Interviewer: The target is a RidA family protein from Hyphomicrobiales: MTGQAKVDDTLLADAAYLPGQVANLTRGASVTAQTNEILERINDMLLREGTDKSEIILANIWLRDLASFEEMNRVWGAWMPDGGTPRRATFEDKNLPPMCAVRIDVAASRKSGGRQIF

The starting design is a 93-residue minibinder: GDVNVPLPKEAKEKIEKAWEEAHKKGIEEYLKNPGMSIRKFFDIVFEALEKTLEKILKDYVKDEKIRKQLAEQLANEGMMPVLKAVYELKKQQ

Backbone model:
Amino acid sequence: MTGQAKVDDTLLADAAYLPGQVANLTRGASVTAQTNEILERINDMLLREGTDKSEIILANIWLRDLASFEEMNRVWGAWMPDGGTPRRATFEDKNLPPMCAVRIDVAASRKSGGRQIF
Amino acid sequence: GDVNVPLPKEAKEKIEKAWEEAHKKGIEEYLKNPGMSIRKFFDIVFEALEKTLEKILKDYVKDEKIRKQLAEQLANEGMMPVLKAVYELKKQQ
Repeated sequence: MTGQAKVDDTLLADAAYLPGQVANLTRGASVTAQTNEILERINDMLLREGTDKSEIILANIWLRDLASFEEMNRVWGAWMPDGGTPRRATFEDKNLPPMCAVRIDVAASRKSGGRQIF
Repeated sequence: GDVNVPLPKEAKEKIEKAWEEAHKKGIEEYLKNPGMSIRKFFDIVFEALEKTLEKILKDYVKDEKIRKQLAEQLANEGMMPVLKAVYELKKQQ
């Protein structure tokens, strides 16, 4: 985990977990389009959990084809706030759902008392 | 920074077993100290998993830099189910 003081004070019990996200609307489209859809959904899900993308502690990214790494990484980099450096790993998975080129799993810290009731 | 190295079935089985042990250890550590910080959790569970994975990979990946990178990647992959499990346990409280 990062050495940032804020993250170091976060309790494991307060971490949020988001199940793996794949494209729904952009299935069959480019890696860029699918990654954008997935990251927009992750952003919304994190806000509903009372946190945000600056609090991501771990992200795993699965690509149907690792040749797409640079394209995916460009979208990710533009999406992450300045100074955000969560643990991240990218793997190849030929068994992603049909027409899905990308899947992203995320866990994030949550500010103490930050749970939101919607 | 990520690497992709094809691994034989034997190596994958050893990695999966290491992930199972990390999952068990992660749950045990959380239950012993539910107030554990994320930093402390990683100091105990992630680092042990990463070292185990690097040791497994010595038989399959000779380049030390690539081996360390892959061990970190696999440790990240193996930690996500543990974080999921802690999240689910917290929700039951």

Where do they meet?

Designer: Binder helices 2 and 3 lie across target strands bearing Tyr17, Ile57, Leu58 and Arg87, beside the target loop from Thr10 to Asp14. All structures and binding changes here are computed, and none is confirmed by experiment. Each trial modifies the template, the best design so far.

Interviewer: What comes of D2P/N76S?

Designer: The pair is predicted to strengthen binding greatly and becomes the template. Near the binder's N-terminus, Pro2 still rests on target Phe69 and Thr90, without aspartate's hydrogen bonds. In helix 3, Ser76 keeps the backbone hydrogen bond to target Asn60 but leaves Leu58. These contacts don't explain the gain, and neither replacement can be credited alone.

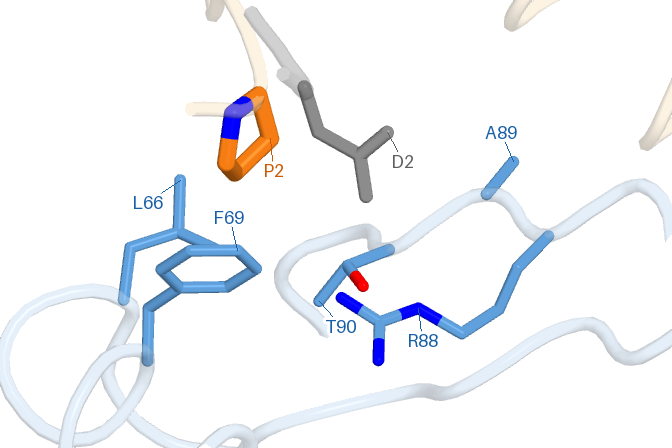
D2P beside target Phe69 and Thr90, with the old side chain gray, the new orange and target residues blue. Here and below, any dashes link polar atoms that lie close in one sampled model; the discussion ignores those that don't recur across predictions.

Interviewer: And I38K/Y87F?

Designer: It underperforms in silico. In helix 2, Lys38 loses isoleucine's contacts with target Ile57 and Ser109. In helix 3, Phe87 trades target Tyr17 for Ala15, and the binder shifts position. A charged side chain may suit the nonpolar Ile57 poorly, though either replacement could be responsible.

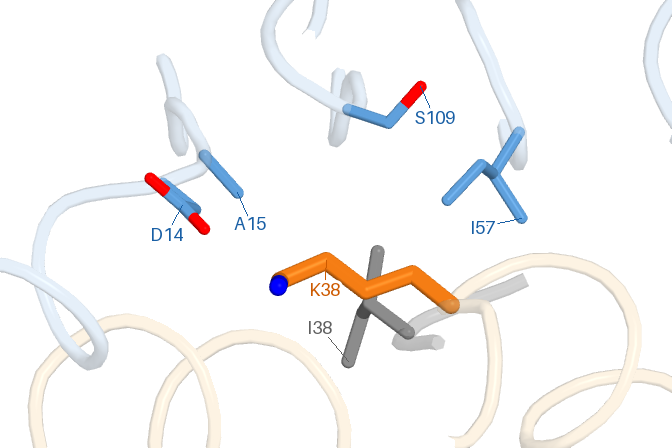
I38K with target Asp14, Ala15, Ile57 and Ser109.

Interviewer: What about F42M/Y87L?

Designer: This is predicted to weaken binding. Helix 2's Phe42 lies against target Ile57, Leu58 and Arg87, whereas methionine only grazes the latter two. Leu87 keeps target Tyr17 but exchanges Ala16 for Ala15. Losing one or both broad aromatic rings may loosen the fit.

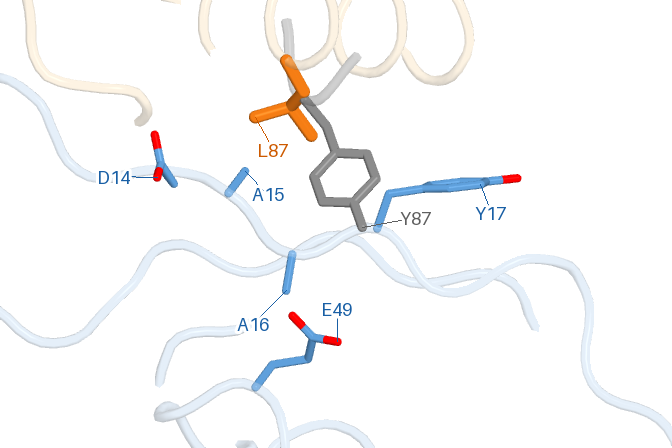
Y87L near target Ala15, Ala16 and Tyr17.

Interviewer: How does K84L/Q93R fare?

Designer: The pair is predicted to destabilize the complex. Leu84 in helix 3 meets target Tyr17 as lysine does, and the terminal Arg93 brushes target Asp8 instead of Asp9. The cost may be indirect: binder Met80 loses target Val106, and binder Lys90 nears the like-charged target Arg110.

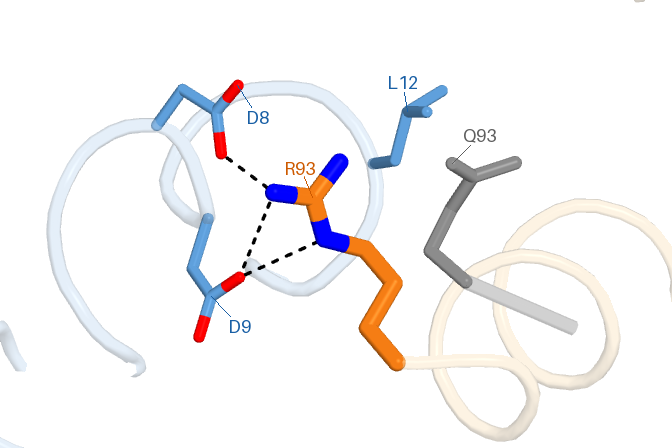
Q93R near target Asp8 and Asp9.

Interviewer: What follows from P2W/I38S?

Designer: It underperforms the template in silico by a wide margin. Bulky Trp2 keeps target Phe69 but trades Thr90 for Leu66. Ser38 gains hydrogen bonds to target Asp14 yet loses Ile57 and Ser109, as lysine does. Polar bonds may not make up for isoleucine's packing, though the tryptophan could also be to blame.

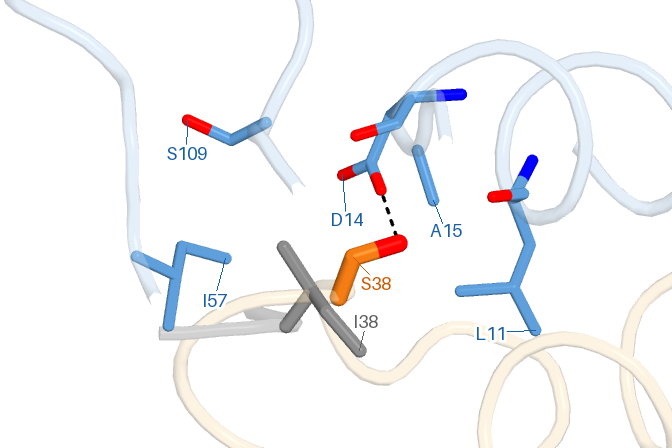
I38S with target Asp14, Ala15, Ile57 and Ser109.

Interviewer: And K84R alone?

Designer: Predicted binding is essentially unchanged. Arginine, also long and positive, preserves the contact with target Tyr17. The template keeps lysine.

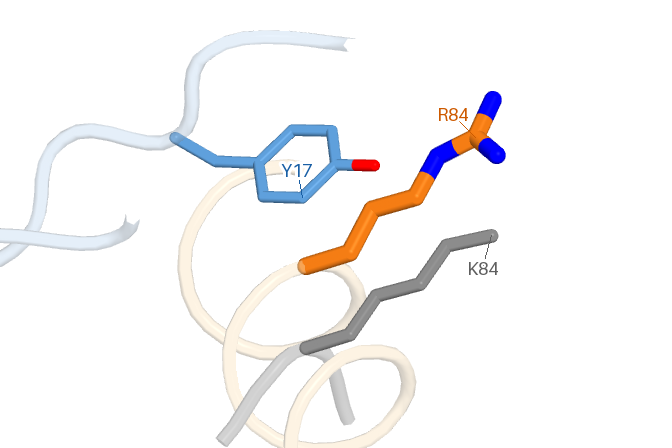
K84R beside target Tyr17.

Interviewer: What does L83M do?

Designer: It outperforms the template in silico and is carried forward. This helix 3 residue keeps target Ala107 and releases Leu58, while binder Tyr87 gains a hydrogen bond to target Glu49. Unbranched, flexible methionine may let the helix settle more comfortably.

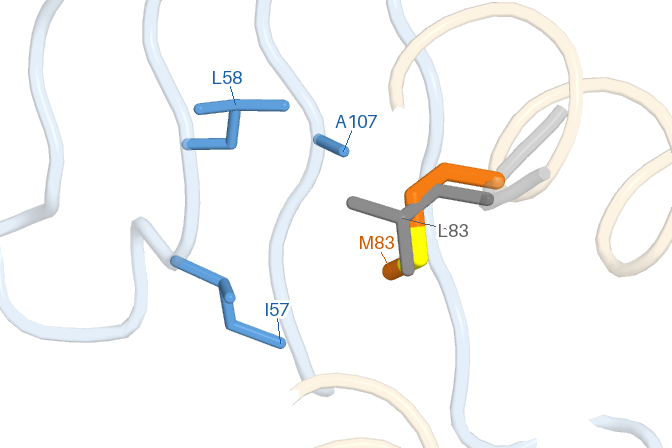
L83M with target Ile57, Leu58 and Ala107.

Interviewer: How about P34I/S76L?

Designer: They perform about like the template in silico, so it stays. In the loop before helix 2, Ile34 loses proline's contact with target Val7, while Leu76 adds packing against target Leu58, Arg87 and Ala89. The effects may cancel, or both may be small.

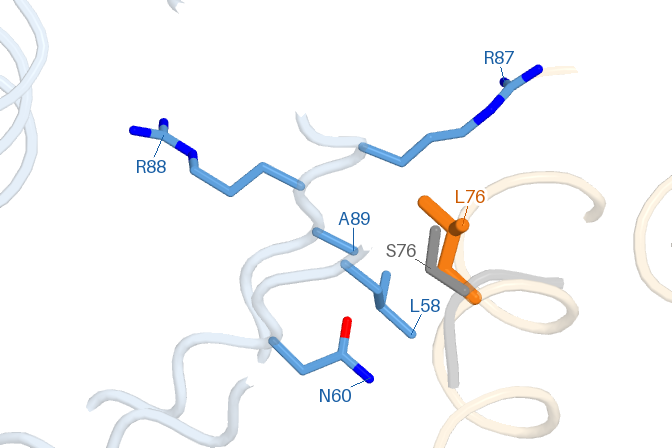
S76L with target Leu58, Asn60, Arg87 and Ala89.

Interviewer: And V45N/K90Q?

Designer: This pair is predicted to stabilize the complex, and both replacements enter the template. Position 45 in helix 2 has no lasting target contact either way. Near the end of helix 3, Lys90 simply leans on target Ala13, whereas glutamine also touches Ala15 and hydrogen-bonds to the backbone of Leu12, Asp14 and Ala15. Binder Pro34 gains a backbone hydrogen bond with target Leu12 too. An amide, both donor and acceptor, plausibly suits this loop, but its effect isn't isolated.

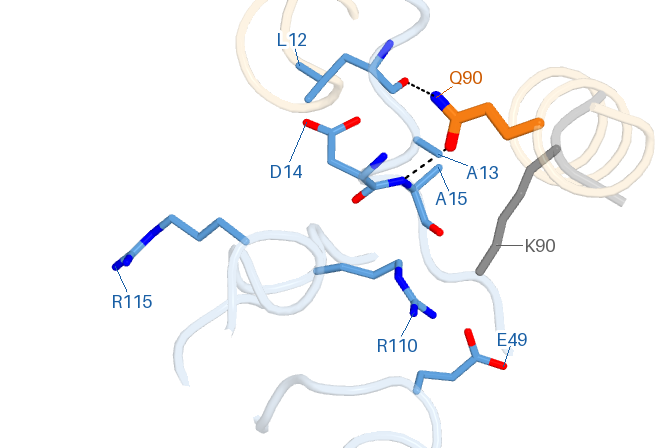
K90Q with target Leu12, Ala13, Asp14 and Ala15.

Interviewer: What happens with R39N/E77N?

Designer: Predicted binding holds level. Helix 2's Asn39 gives up arginine's salt bridge and hydrogen bond to target Glu55 but bonds to Ser109, perhaps compensating. Helix 3's Asn77 sits against target Trp62 and Phe91, just as glutamate does.

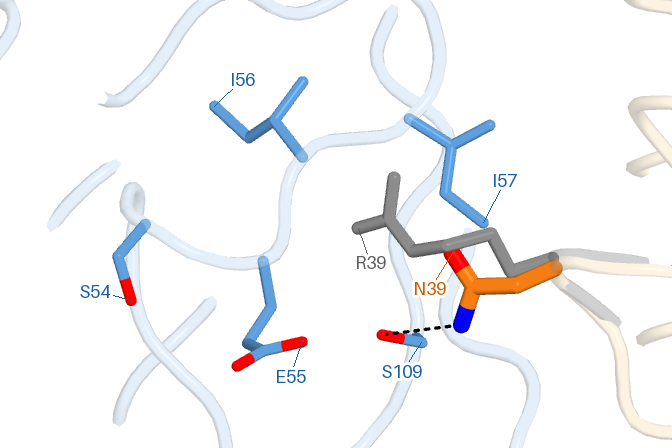
R39N near target Glu55, Ile57 and Ser109.

Interviewer: And G35S/F42A?

Designer: There is little difference in silico. Binder loop residue 35 stays marginal, and Ala42 gives up nearly all of phenylalanine's packing. Neighbors may compensate, since binder Phe46 reaches target Leu58 and binder Asp43 forms a salt bridge with target Arg87.

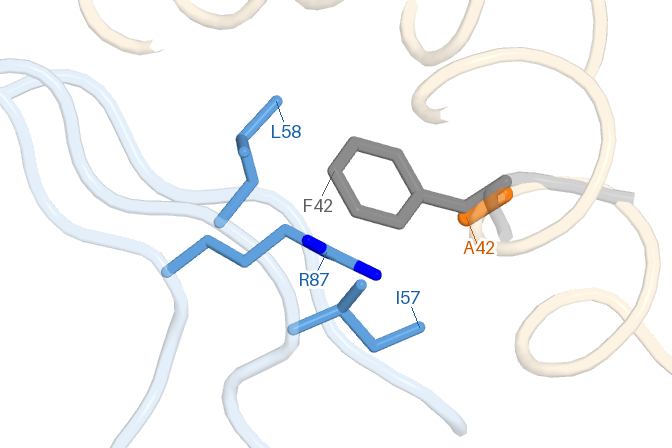
F42A with target Ile57, Leu58 and Arg87.

Interviewer: What of P2A/F42S?

Designer: The complex is predicted to be about as stable. Ala2 retains target Thr90 but loses Leu66 and Phe69, and Ser42 only skims target Ile57. Binder Phe46 again reaches target Leu58. Neither Pro2 nor Phe42 appears indispensable, though both remain in the template.

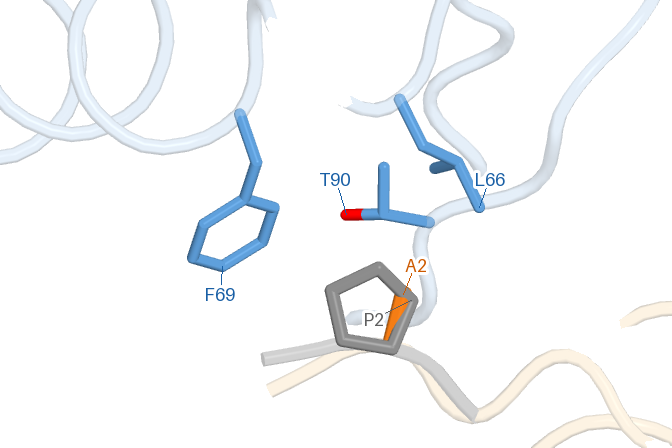
P2A beside target Leu66, Phe69 and Thr90.

Interviewer: How does S37P/E77R compare?

Designer: It roughly ties the template in silico. Loop residue 37 hardly meets the target in either form. Arg77 keeps target Trp62 and Phe91 despite the reversed charge, suggesting that charge matters little there.

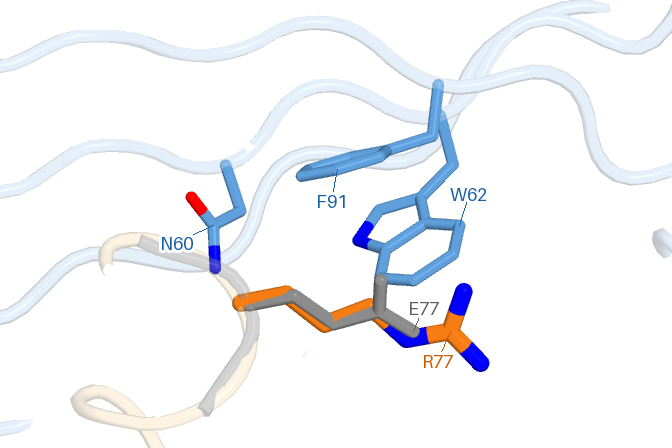
E77R beside target Trp62 and Phe91.

Interviewer: And Y30N/F42Y?

Designer: Together they are predicted to weaken binding. In helix 1, the short Asn30 loses tyrosine's contact with target Leu11, while Tyr42 keeps all of phenylalanine's partners. The lost packing is a plausible cause, but the added hydroxyl at 42 could also be costly.

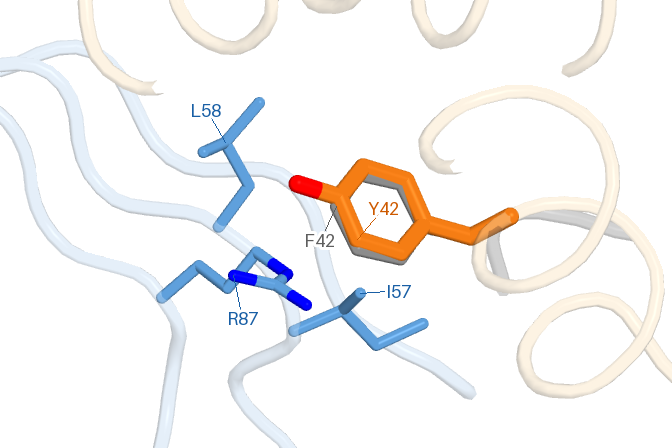
F42Y with target Ile57, Leu58 and Arg87.

Interviewer: What does F46V do?

Designer: It leaves predicted binding about where it is. Valine in helix 2 still contacts target Arg87, whose salt bridge moves from binder Glu72 to binder Glu50. A ring seems unnecessary here.

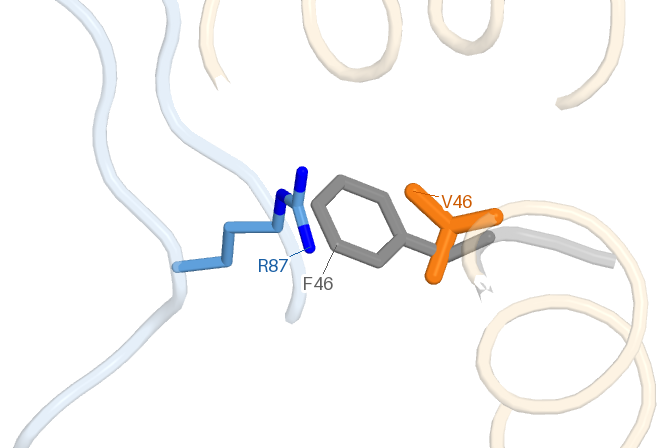
F46V beside target Arg87.

Interviewer: And G35S/S37N?

Designer: No clear change is predicted. Both loop positions only brush the target in the template; Ser35 drifts clear and Asn37 grazes target Asp14. Binder Tyr30 and Pro34 lose their hold on target Leu11 and Leu12 without evident cost, which cautions against blaming the Y30N/F42Y result on Leu11 alone.

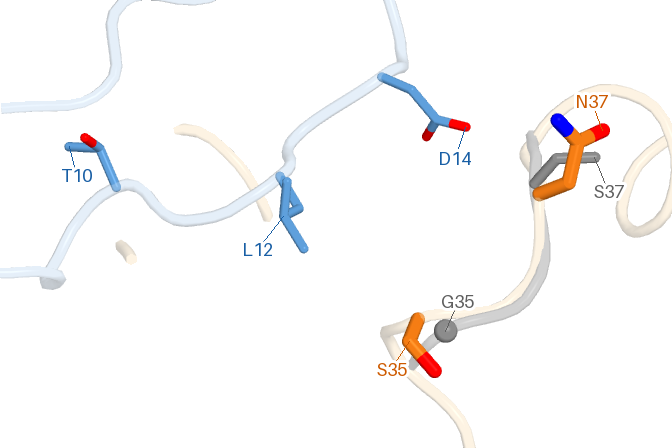
G35S/S37N near target Thr10, Leu12 and Asp14.

Interviewer: Which design is best overall?

Designer: The one carrying D2P/V45N/N76S/L83M/K90Q, which far outperforms the start in silico: GPVNVPLPKEAKEKIEKAWEEAHKKGIEEYLKNPGMSIRKFFDINFEALEKTLEKILKDYVKDEKIRKQLAEQLASEGMMPVMKAVYELQKQQ

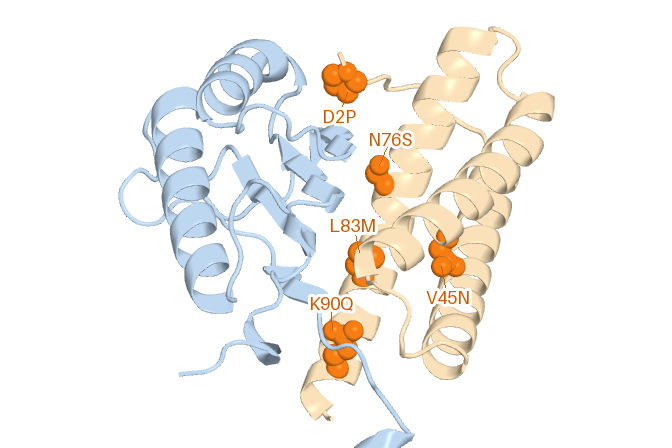
The final complex, target pale blue and binder pale orange, with side chains that differ from the start as orange spheres.

Interviewer: So what does this target want from a binder?

Designer: The predictions favor nonpolar side chains over the target strands: binder Met80 across target Tyr17, Leu58 and Asn60, and Met83 against target Ile57 and Ala107, the only gain traced to a single replacement. They also favor designs with Gln90 bonding to the target loop's backbone, Ile38 beside target Ala15, and Tyr87 reaching target Tyr17 and Glu49, though that evidence comes from paired replacements. Pro2 with Ser76 is preferred over aspartate with asparagine.

Binder positions 39, 46 and 77 tolerate the alternatives tried, 42 can be small, and 84 accepts lysine or arginine. The predictions disfavor the combinations that put lysine or serine at 38, remove Tyr87 or Tyr30, or place tryptophan at 2 or leucine at 84.